# Shaping a minibinder against complex I intermediate-associated protein 30

A methionine, set between a valine and a glycine in a loop, is the landmark of this site on NADH:ubiquinone oxidoreductase complex I intermediate-associated protein 30 from Nonlabens. Nearby strands carry phenylalanines and charged side chains.

Target sequence, possibly a single domain: METTIVLFDFNSDTELDNWKPINDTVMGGVSSSSFTINDEGHACFSGEVSLENNGGFASVRYECPDQKLGDATKAVLRVKGDGNEYQLRFKENSSDGHSYIIPFSTTGEWETVELELDEMTASFRGSQLNMDNFHHMFIDELSLFIGNKEASFKLLIDKIHVE

Starting 79-residue minibinder: MTEEQKDAYAAAASKAERGELEDVPLAREAMIAAGFTKDQVDSVLLQLEVMFIRAIAEGNPNVPEEQKRKFLEALKRHQ

Backbone model:
């Protein structure tokens, strides 16, 4: 098997300084989220998504300039969700207007989610809706996103790696 | 928000409602020049994405048919 690159292996000592909630509140949305480490040493992305006031999303962003992905073809997440659909998002350059997106469904149980990197599509916010899918060896940002619906949500995350 | 920030946002939101997605890089530059931080621009751009999805779902006639078609094609590829 190819080399594994661990992006996060959350534990009770993990510092979350480079993780930042990016929610819909700048222009009046009322969604909320938090990103914390729980008593079991897992990251917890939780909150409320509201569609009020032209809002409708919650997200958390990690800045990781020039994070190498090597020859990886998959992102692999160990998560416990709640039945909601989330998105993994990558941004190649932090100055880009577009991100690469892949949604994933969750259950109420711990599970391993494997996401093919070459299936990540460019966001429609970019000027190039028909851009090729993700094919880069580096990223500047990683984020998790939930939106486009009313939801209370909680996503526990143990580990994120690429392989 | 300053008046410059309000104007930059209003221009970006108007474009998003019309599905003029090729102008997003210019909207990002304009909002930064108006004084939004990177975090604030990131938030606004995500909001505009959500607004566009909602406009498509609600059949907003201000969205050009070409942009609607591109969006629906992108959704099919993603599925």
């Amino acid at each position: 098997m190819e080399t594994t690159i661990v992006l996060f292996d959350f534990n009770s000592d993990t510092e979350l300084d480079n993780w930042k909630p990016i929610n819909d509140t700048v222009m009046g949305g009322v969604s909320s989220s938090s990103f914390t480490i729980n008593d079991e040493g897992h990251a917890c992305f939780s909150g409320e998504v509201s569609l009020e006031n032209n809002g409708g999303f919650a997200s958390v962003r990690y800045e990781c300039p020039d994070q190498k992905l090597g020859d990886a073809t998959k992102a692999v997440l160990r998560v416990k969700g709640d039945g909601n659909e989330y998105q993994l998002r990558f941004k190649e350059n932090s100055s880009d207007g577009h991100s690469y997106i892949i949604p994933f469904s969750t259950t109420g149980e711990w599970e391993t989610v494997e996401l093919e990197l070459d299936e990540m599509t460019a966001s429609f916010r970019g000027s190039q809706l028909n851009m090729d899918n993700f094919h880069h060896m580096f990223i500047d940002e990683l984020s998790l996103f939930i939106g486009n619906k009313e939801a209370s949500f909680k996503l526990l995350i143990d580990k994120i790696h690429v392989e | 928000m300053t008046e410059e920030q309000k104007d930059a946002y209003a221009a970006a939101a108007s474009k998003a409602e019309r599905g003029e997605l090729e102008d997003v890089p210019l909207a990002r530059e304009a909002m930064i020049a108006a004084g939004f931080t990177k975090d604030q621009v990131d938030s606004v751009l995500l909001q505009l994405e959500v607004m566009f999805i909602r406009a498509i779902a609600e059949g907003n006639p201000n969205v050009p048919e070409e942009q609607k078609r591109k969006f629906l094609e992108a959704l099919k590829r993603h599925q």

Every structure, and every gain, loss or lack of change described here, was estimated by computation rather than measured. Each design was compared with its parent, the best design up to that point. Swapped residues belong to the binder, and their contact partners to the target.

## Helix 3 and the target's strands

The first design combined Pro25Leu, Val50Phe and His78Tyr. Pro25 had no steady partner, Val50 rested on target Gly56 and Phe57, and His78 on Pro103 and Thr121. It was predicted to bind far worse, with no reliable pose. A phenyl ring may have been too bulky for the valine's place, although the other swaps could have contributed.

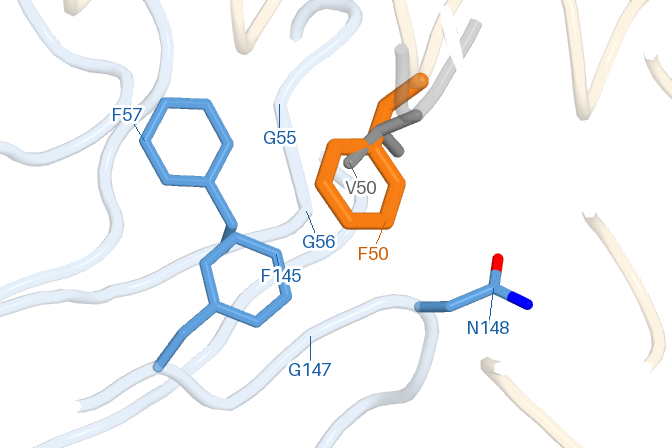
Val50Phe near target Gly56 and Phe57, with the old side chain gray, the new one orange and target residues blue. In every panel, a dashed line is a polar contact in that particular model; the description keeps to bonds found in a majority of the models.

Next came Pro25Ser, again away from the target, with Arg28Gln and Leu46Asp. Arg28 had hydrogen-bonded to the backbone of target Ser94 and Ser95, and Leu46 had lain against Phe57 and Phe145. Predicted binding was reduced. Gln28 kept only the Ser95 bond, while Asp46 formed a salt bridge with Arg89, perhaps too little compensation for placing a charge against aromatic rings.

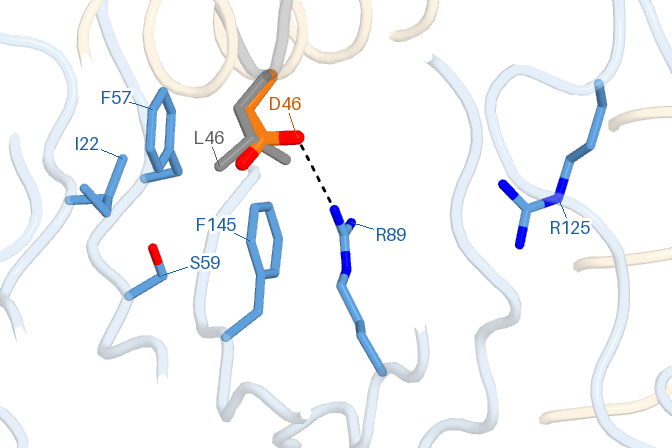
Leu46Asp beside target Phe57, Arg89 and Phe145.

Lys38Val, Glu49Leu and Arg54Leu replaced side chains that had, respectively, paired with target Glu141, paired with Arg89, and hydrogen-bonded to the Gly55 backbone. Predicted affinity was far lower, and the binder could not be placed confidently. Aliphatic side chains can make none of these polar links, a plausible cause.

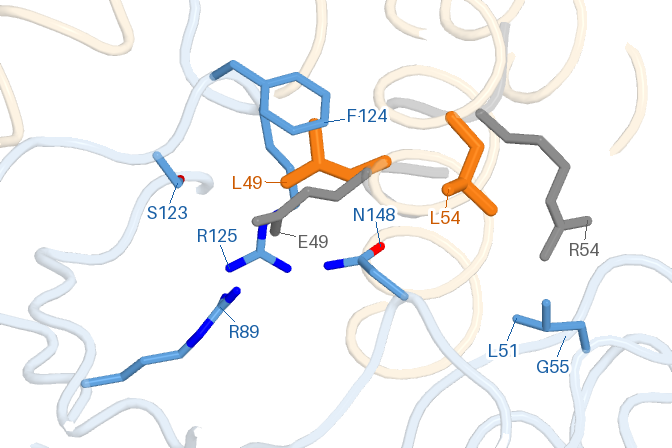
Glu49Leu and Arg54Leu overlaid on the parent's pose, near target Arg89 and Gly55.

## The loop around target Met27

Gln40Arg, Ser43Met and Arg77Tyr were tested together. Gln40 and Ser43 had touched target Val26, the serine also bonding to the Asn23 backbone, while Arg77 only grazed Asn130. This design was predicted to bind much worse and yielded no dependable complex. Methionine lacks the serine's hydroxyl and may have crowded the loop.

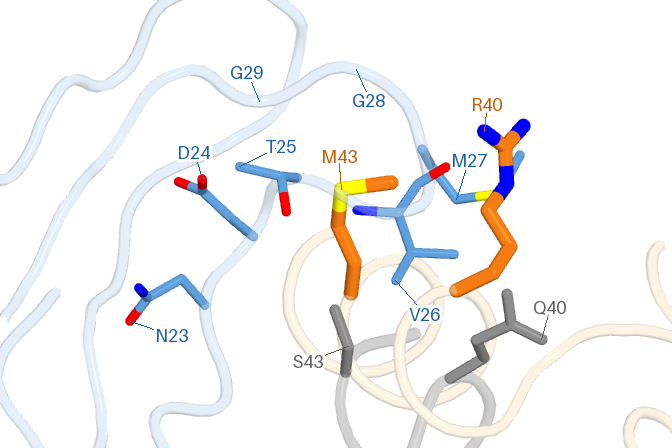
Ser43Met and Gln40Arg overlaid on the parent's pose, near target Asn23 and Val26.

Another design carried Lys15Tyr, Gln40Glu and Gln47Ser. Lys15 had no regular contact, Gln40 met target Val26, and Gln47 lay against Met27 while bonding to the Asn54 backbone. Predicted binding was improved, and this became the parent. Tyr15 reached target Phe124, Glu40 stayed on Val26, and Ser47 kept Met27 without the hydrogen bond. The pose shifted, bringing binder Leu21 against target Gly97 and His98 and drawing binder Met1 and Tyr9 off Met27. The new aromatic contact and a smaller residue at 47 may both have helped.

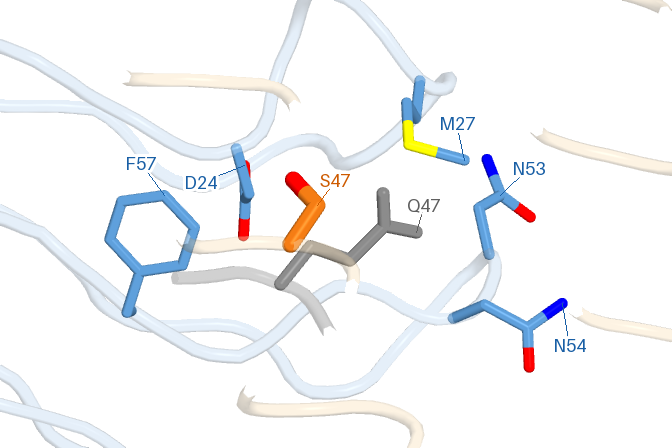
Gln47Ser beside target Met27 and Asn54.

The conservative swaps Phe36Tyr, Leu46Ile and Arg54Lys followed. Phe36 had brushed target Val26, Leu46 had rested on Phe57, and Arg54 had bonded to the Gly55 backbone. Predicted affinity was lower. Ile46 touched both Phe57 and Phe145, but Tyr36 and Lys54 had no steady partners, and binder Leu21 exchanged its contacts for target Leu129. Lysine's charge apparently could not substitute for arginine's reach and hydrogen bonding.

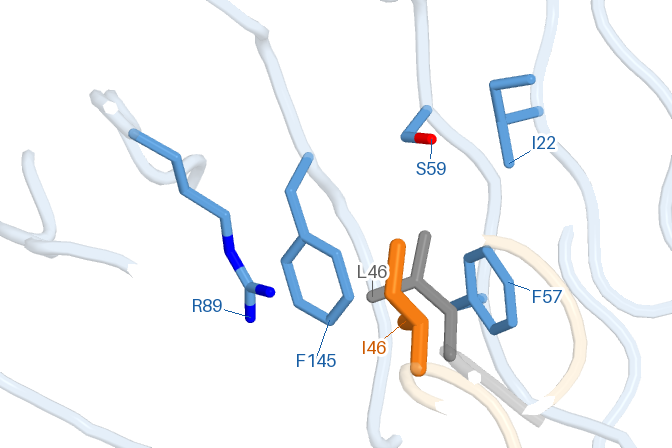
Leu46Ile beside target Phe57 and Phe145.

## The flank at target Phe124 and Arg125

Leu21Ile, Glu49Arg and Phe52Tyr all bordered this flank. Leu21 had touched target Gly97, His98 and Phe124; Glu49 and Phe52 lay along Arg125, with the glutamate also paired to Arg89. Predicted binding was sharply reduced, leaving no credible pose. Putting an arginine beside these target arginines probably turned attraction into repulsion.

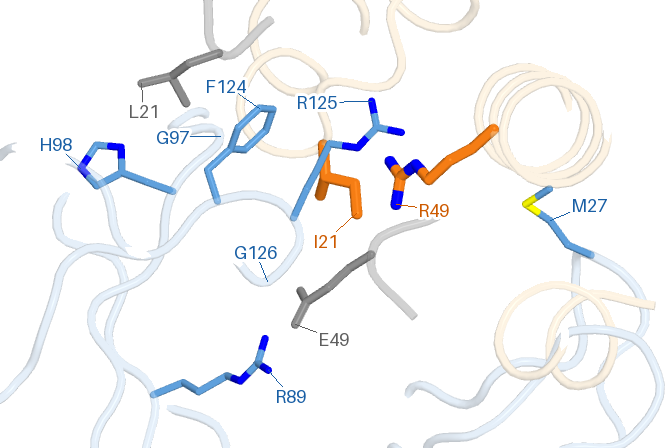
Leu21Ile and Glu49Arg overlaid on the parent's pose, near target Arg89, Phe124 and Arg125.

Leu21Phe and Phe52Met revisited the same contacts, alongside Arg77Phe at a position then lacking a partner. The design was predicted to bind worse. In a shifted pose, Phe21 met target Phe124 and Arg125 but left Gly97 and His98, Met52 scarcely reached Arg125, and Phe77 found nothing. Binder Tyr15 lost Phe124, possibly displaced by the new ring at 21.

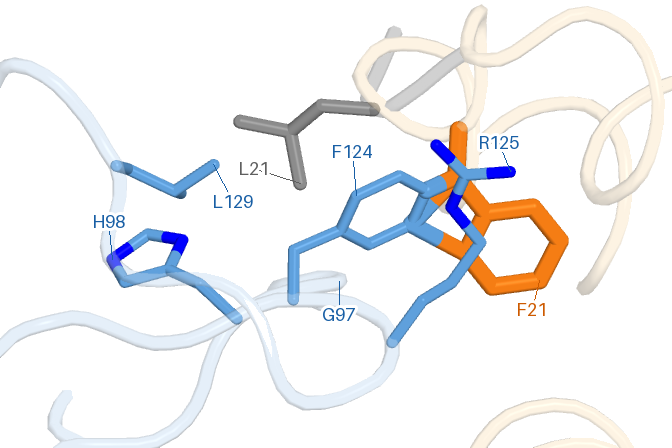
Leu21Phe among target Gly97, His98, Phe124 and Arg125.

Leu21Gln made that leucine polar, and came with Arg28Glu and Lys38Ile. Arg28 had touched target Ser95 near the like-charged Lys91; Lys38 had paired with Glu141 close to Arg61. Predicted affinity was lower. Gln21 moved to target Met131, Glu28 and Ile38 made only glancing contacts, and binder Tyr15 again left Phe124. Removing repulsions seemingly did not repay the lost packing and salt bridge.

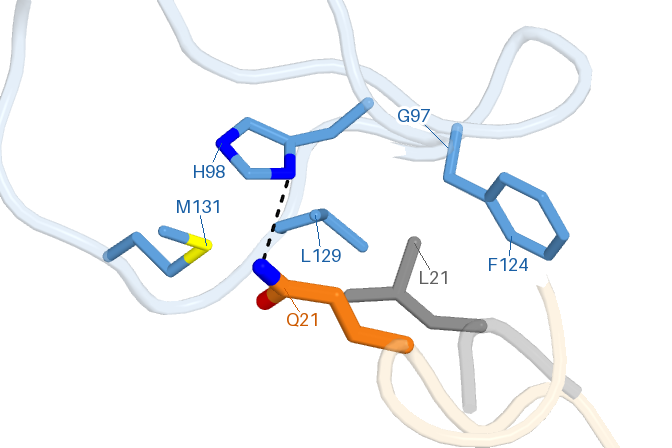
Leu21Gln near target Phe124, Leu129 and Met131.

Leu21Met altered the contact with target Phe124 once more, accompanied by Asp39Ser and Lys70Arg. Asp39 had touched target Ile22 and paired with Arg61, whereas Lys70 only skimmed Met27 and Asn54. The combination was predicted to bind far worse, without a trustworthy pose. Serine may have been too short to reach Arg61, though no swap was tested alone.

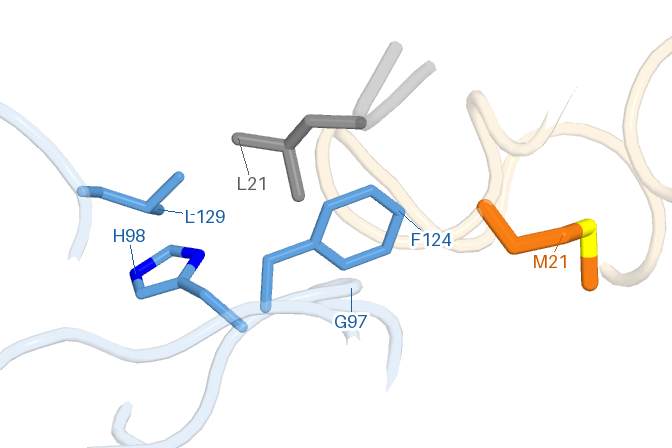
Leu21Met overlaid on the parent's pose, near target Gly97, His98 and Phe124.

## The binding face of helix 3

Asp42Glu, Ser47Lys and Gln67His changed a salt-bridge partner of target Arg61, a neighbor of Met27 and a residue with no steady contact. Predicted binding was greatly reduced, and the pose was uncertain. A long, charged lysine may have fitted poorly beside Met27, and glutamate would have moved the carboxylate that engaged Arg61.

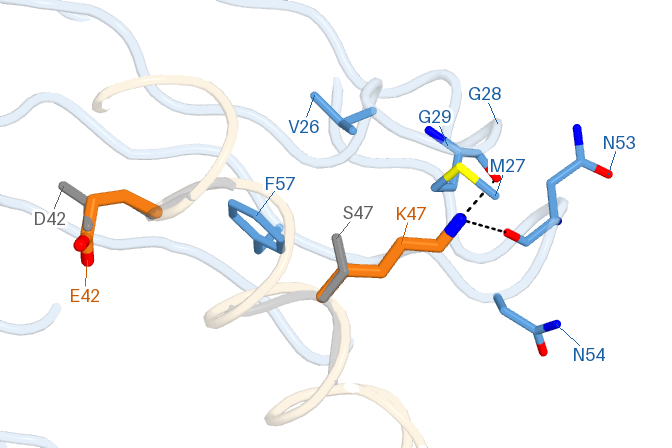
Ser47Lys and Asp42Glu, with target Val26, Met27 and Asn54.

Leu46Gln, Glu49Leu and Val50Ala came next. Leu46 and Val50 had covered target Phe57, and Glu49 had paired with Arg89. Predicted affinity was much lower, with no convincing complex. Thinning the hydrophobic cover while removing the salt bridge probably weakened the center of the interface.

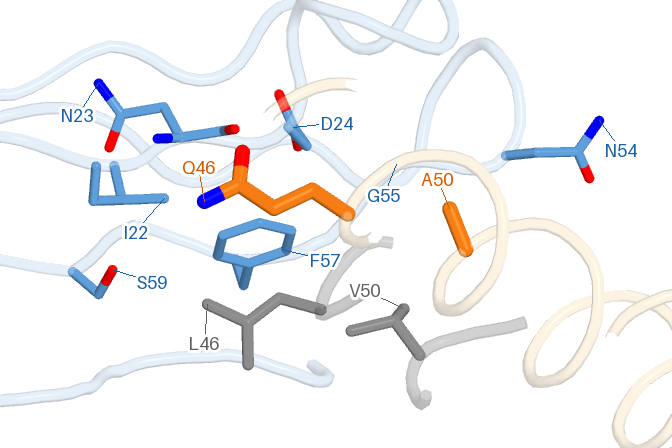
Val50Ala and Leu46Gln overlaid on the parent's pose, near target Gly55 and Phe57.

Ala27Leu, at a position without target contact, was joined by Asp39Asn and Phe52His. Asp39 had paired with target Arg61, and Phe52 had leaned on Arg125. This design was predicted to bind far better and became the parent. Asn39 stayed on target Ile22 and hydrogen-bonded to Arg61, His52 added a hydrogen bond to its contact with Arg125, and Leu27 remained off the interface. Binder Tyr15, Leu21 and Lys70 gained contacts with target Arg125, Leu129 and Met27, respectively. Neutral hydrogen-bond acceptors appeared to suit both arginines, but the credit could not be divided among the swaps.

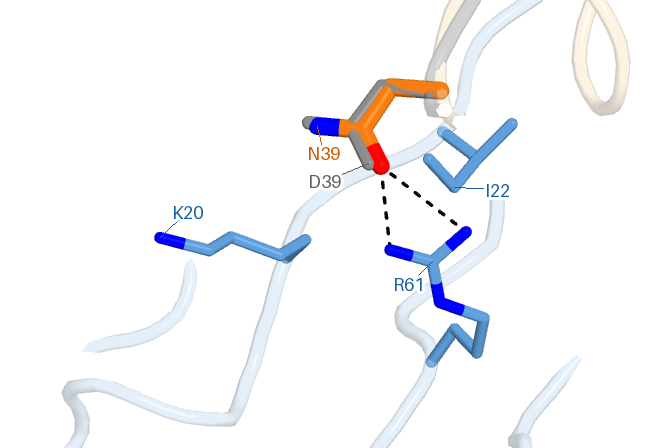
Asp39Asn beside target Lys20, Ile22 and Arg61.

Tyr15Lys and Glu40Gln restored starting residues, together with Val50Phe. Tyr15 had touched target Phe124 and Arg125, Glu40 Val26, and Val50 Gly56 and Phe57. Predicted binding was heavily reduced. Lys15 had no partner, Gln40 kept Val26, and binder His52 lost its hydrogen bond. Phe50 left Phe57 for target Leu51, Asn54, Gly55, Gly56 and Asn148. As in the first design, the ring may have been too large, and losing the tyrosine probably added to the cost.

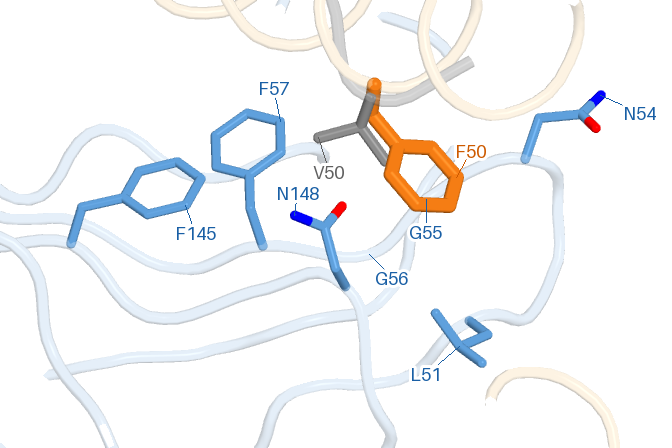
Val50Phe among target Leu51, Asn54, Gly55, Gly56 and Phe57.

## Contacts with the target's backbone

Glu40Val, Arg54Leu and Arg77Trp introduced hydrophobic side chains. Glu40 had touched target Val26, Arg54 had lain on Leu51 and bonded to the Gly55 backbone, and Arg77 by then bonded to the Val26 backbone. Predicted affinity was far lower, and no pose was well supported. Forfeiting the arginines' backbone bonds was a likely reason.

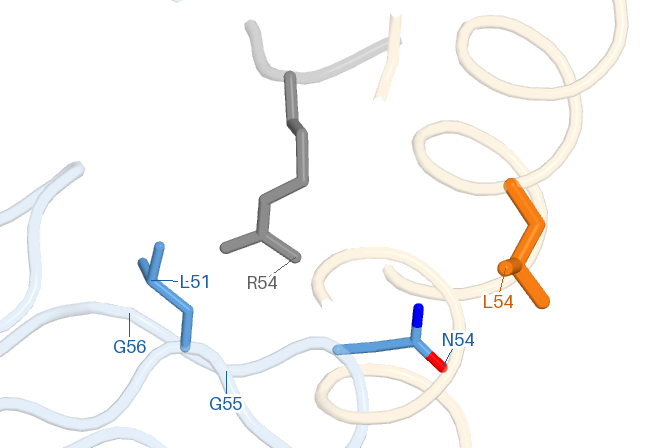
Arg54Leu overlaid on the parent's pose, near target Leu51 and Gly55.

Ser43Thr, Glu49Lys and Phe71Trp replaced residues that engaged the target's Asn23 backbone, Arg89 and Met27, respectively. The design was predicted to bind much worse and could not be positioned reliably. Lys49 presumably repelled Arg89, and the larger residues at 43 and 71 may have crowded the loop.

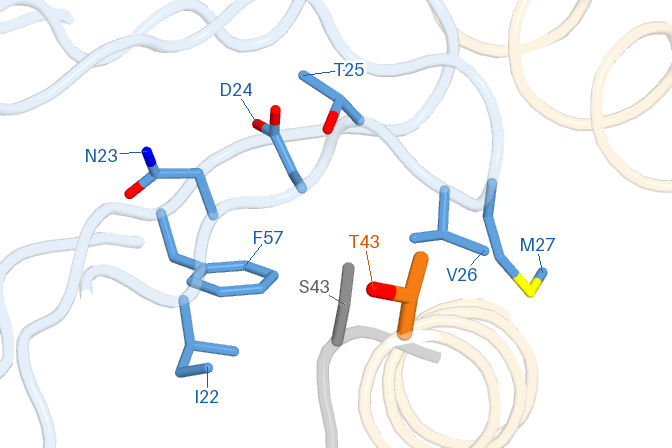
Ser43Thr overlaid on the parent's pose, near target Asn23, Val26 and Met27.

## What the target asks of a binder

The best design carried Lys15Tyr, Ala27Leu, Asp39Asn, Gln40Glu, Gln47Ser and Phe52His. It was predicted to bind far better than the start, with a confidently modelled interface.

Final sequence: MTEEQKDAYAAAASYAERGELEDVPLLREAMIAAGFTKNEVDSVLLSLEVMHIRAIAEGNPNVPEEQKRKFLEALKRHQ

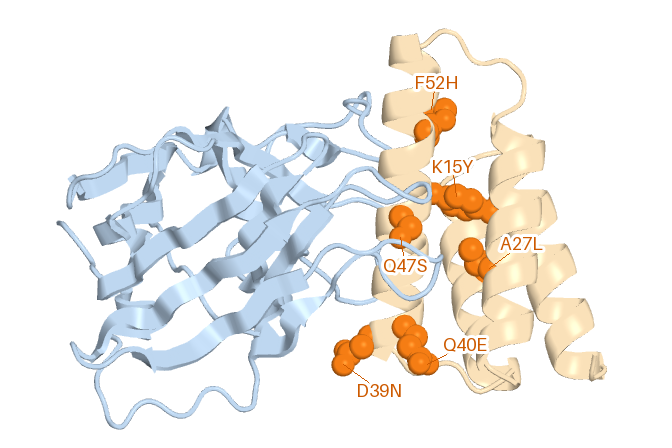
The final complex, with the target pale blue, the binder pale orange and side chains that differ from the start as orange spheres.

Because swaps came in groups, the preferences at individual positions remained inferences. The predictions favored a helix 3 with moderately sized hydrophobic residues, Leu46 and Val50, over target Phe57, and small serines at 43 and 47 against the Val26–Met27 loop, which binder Val44, Leu48 and Phe71 also covered. On the flank, they favored Tyr15 and Leu21 against target Phe124.

Around this core, the target's arginines took acids or hydrogen-bond acceptors: binder Glu49 for Arg89, Asp42 and Asn39 for Arg61, and His52 for Arg125. Binder Lys38 paired with target Glu141, and arginines at 54 and 77 reached the target's backbone. The predictions argued against a positive or purely hydrophobic residue at 49, polar residues at 46, extra bulk at 43, 47 or 50, and replacing Leu21 or Arg54, even with similar side chains.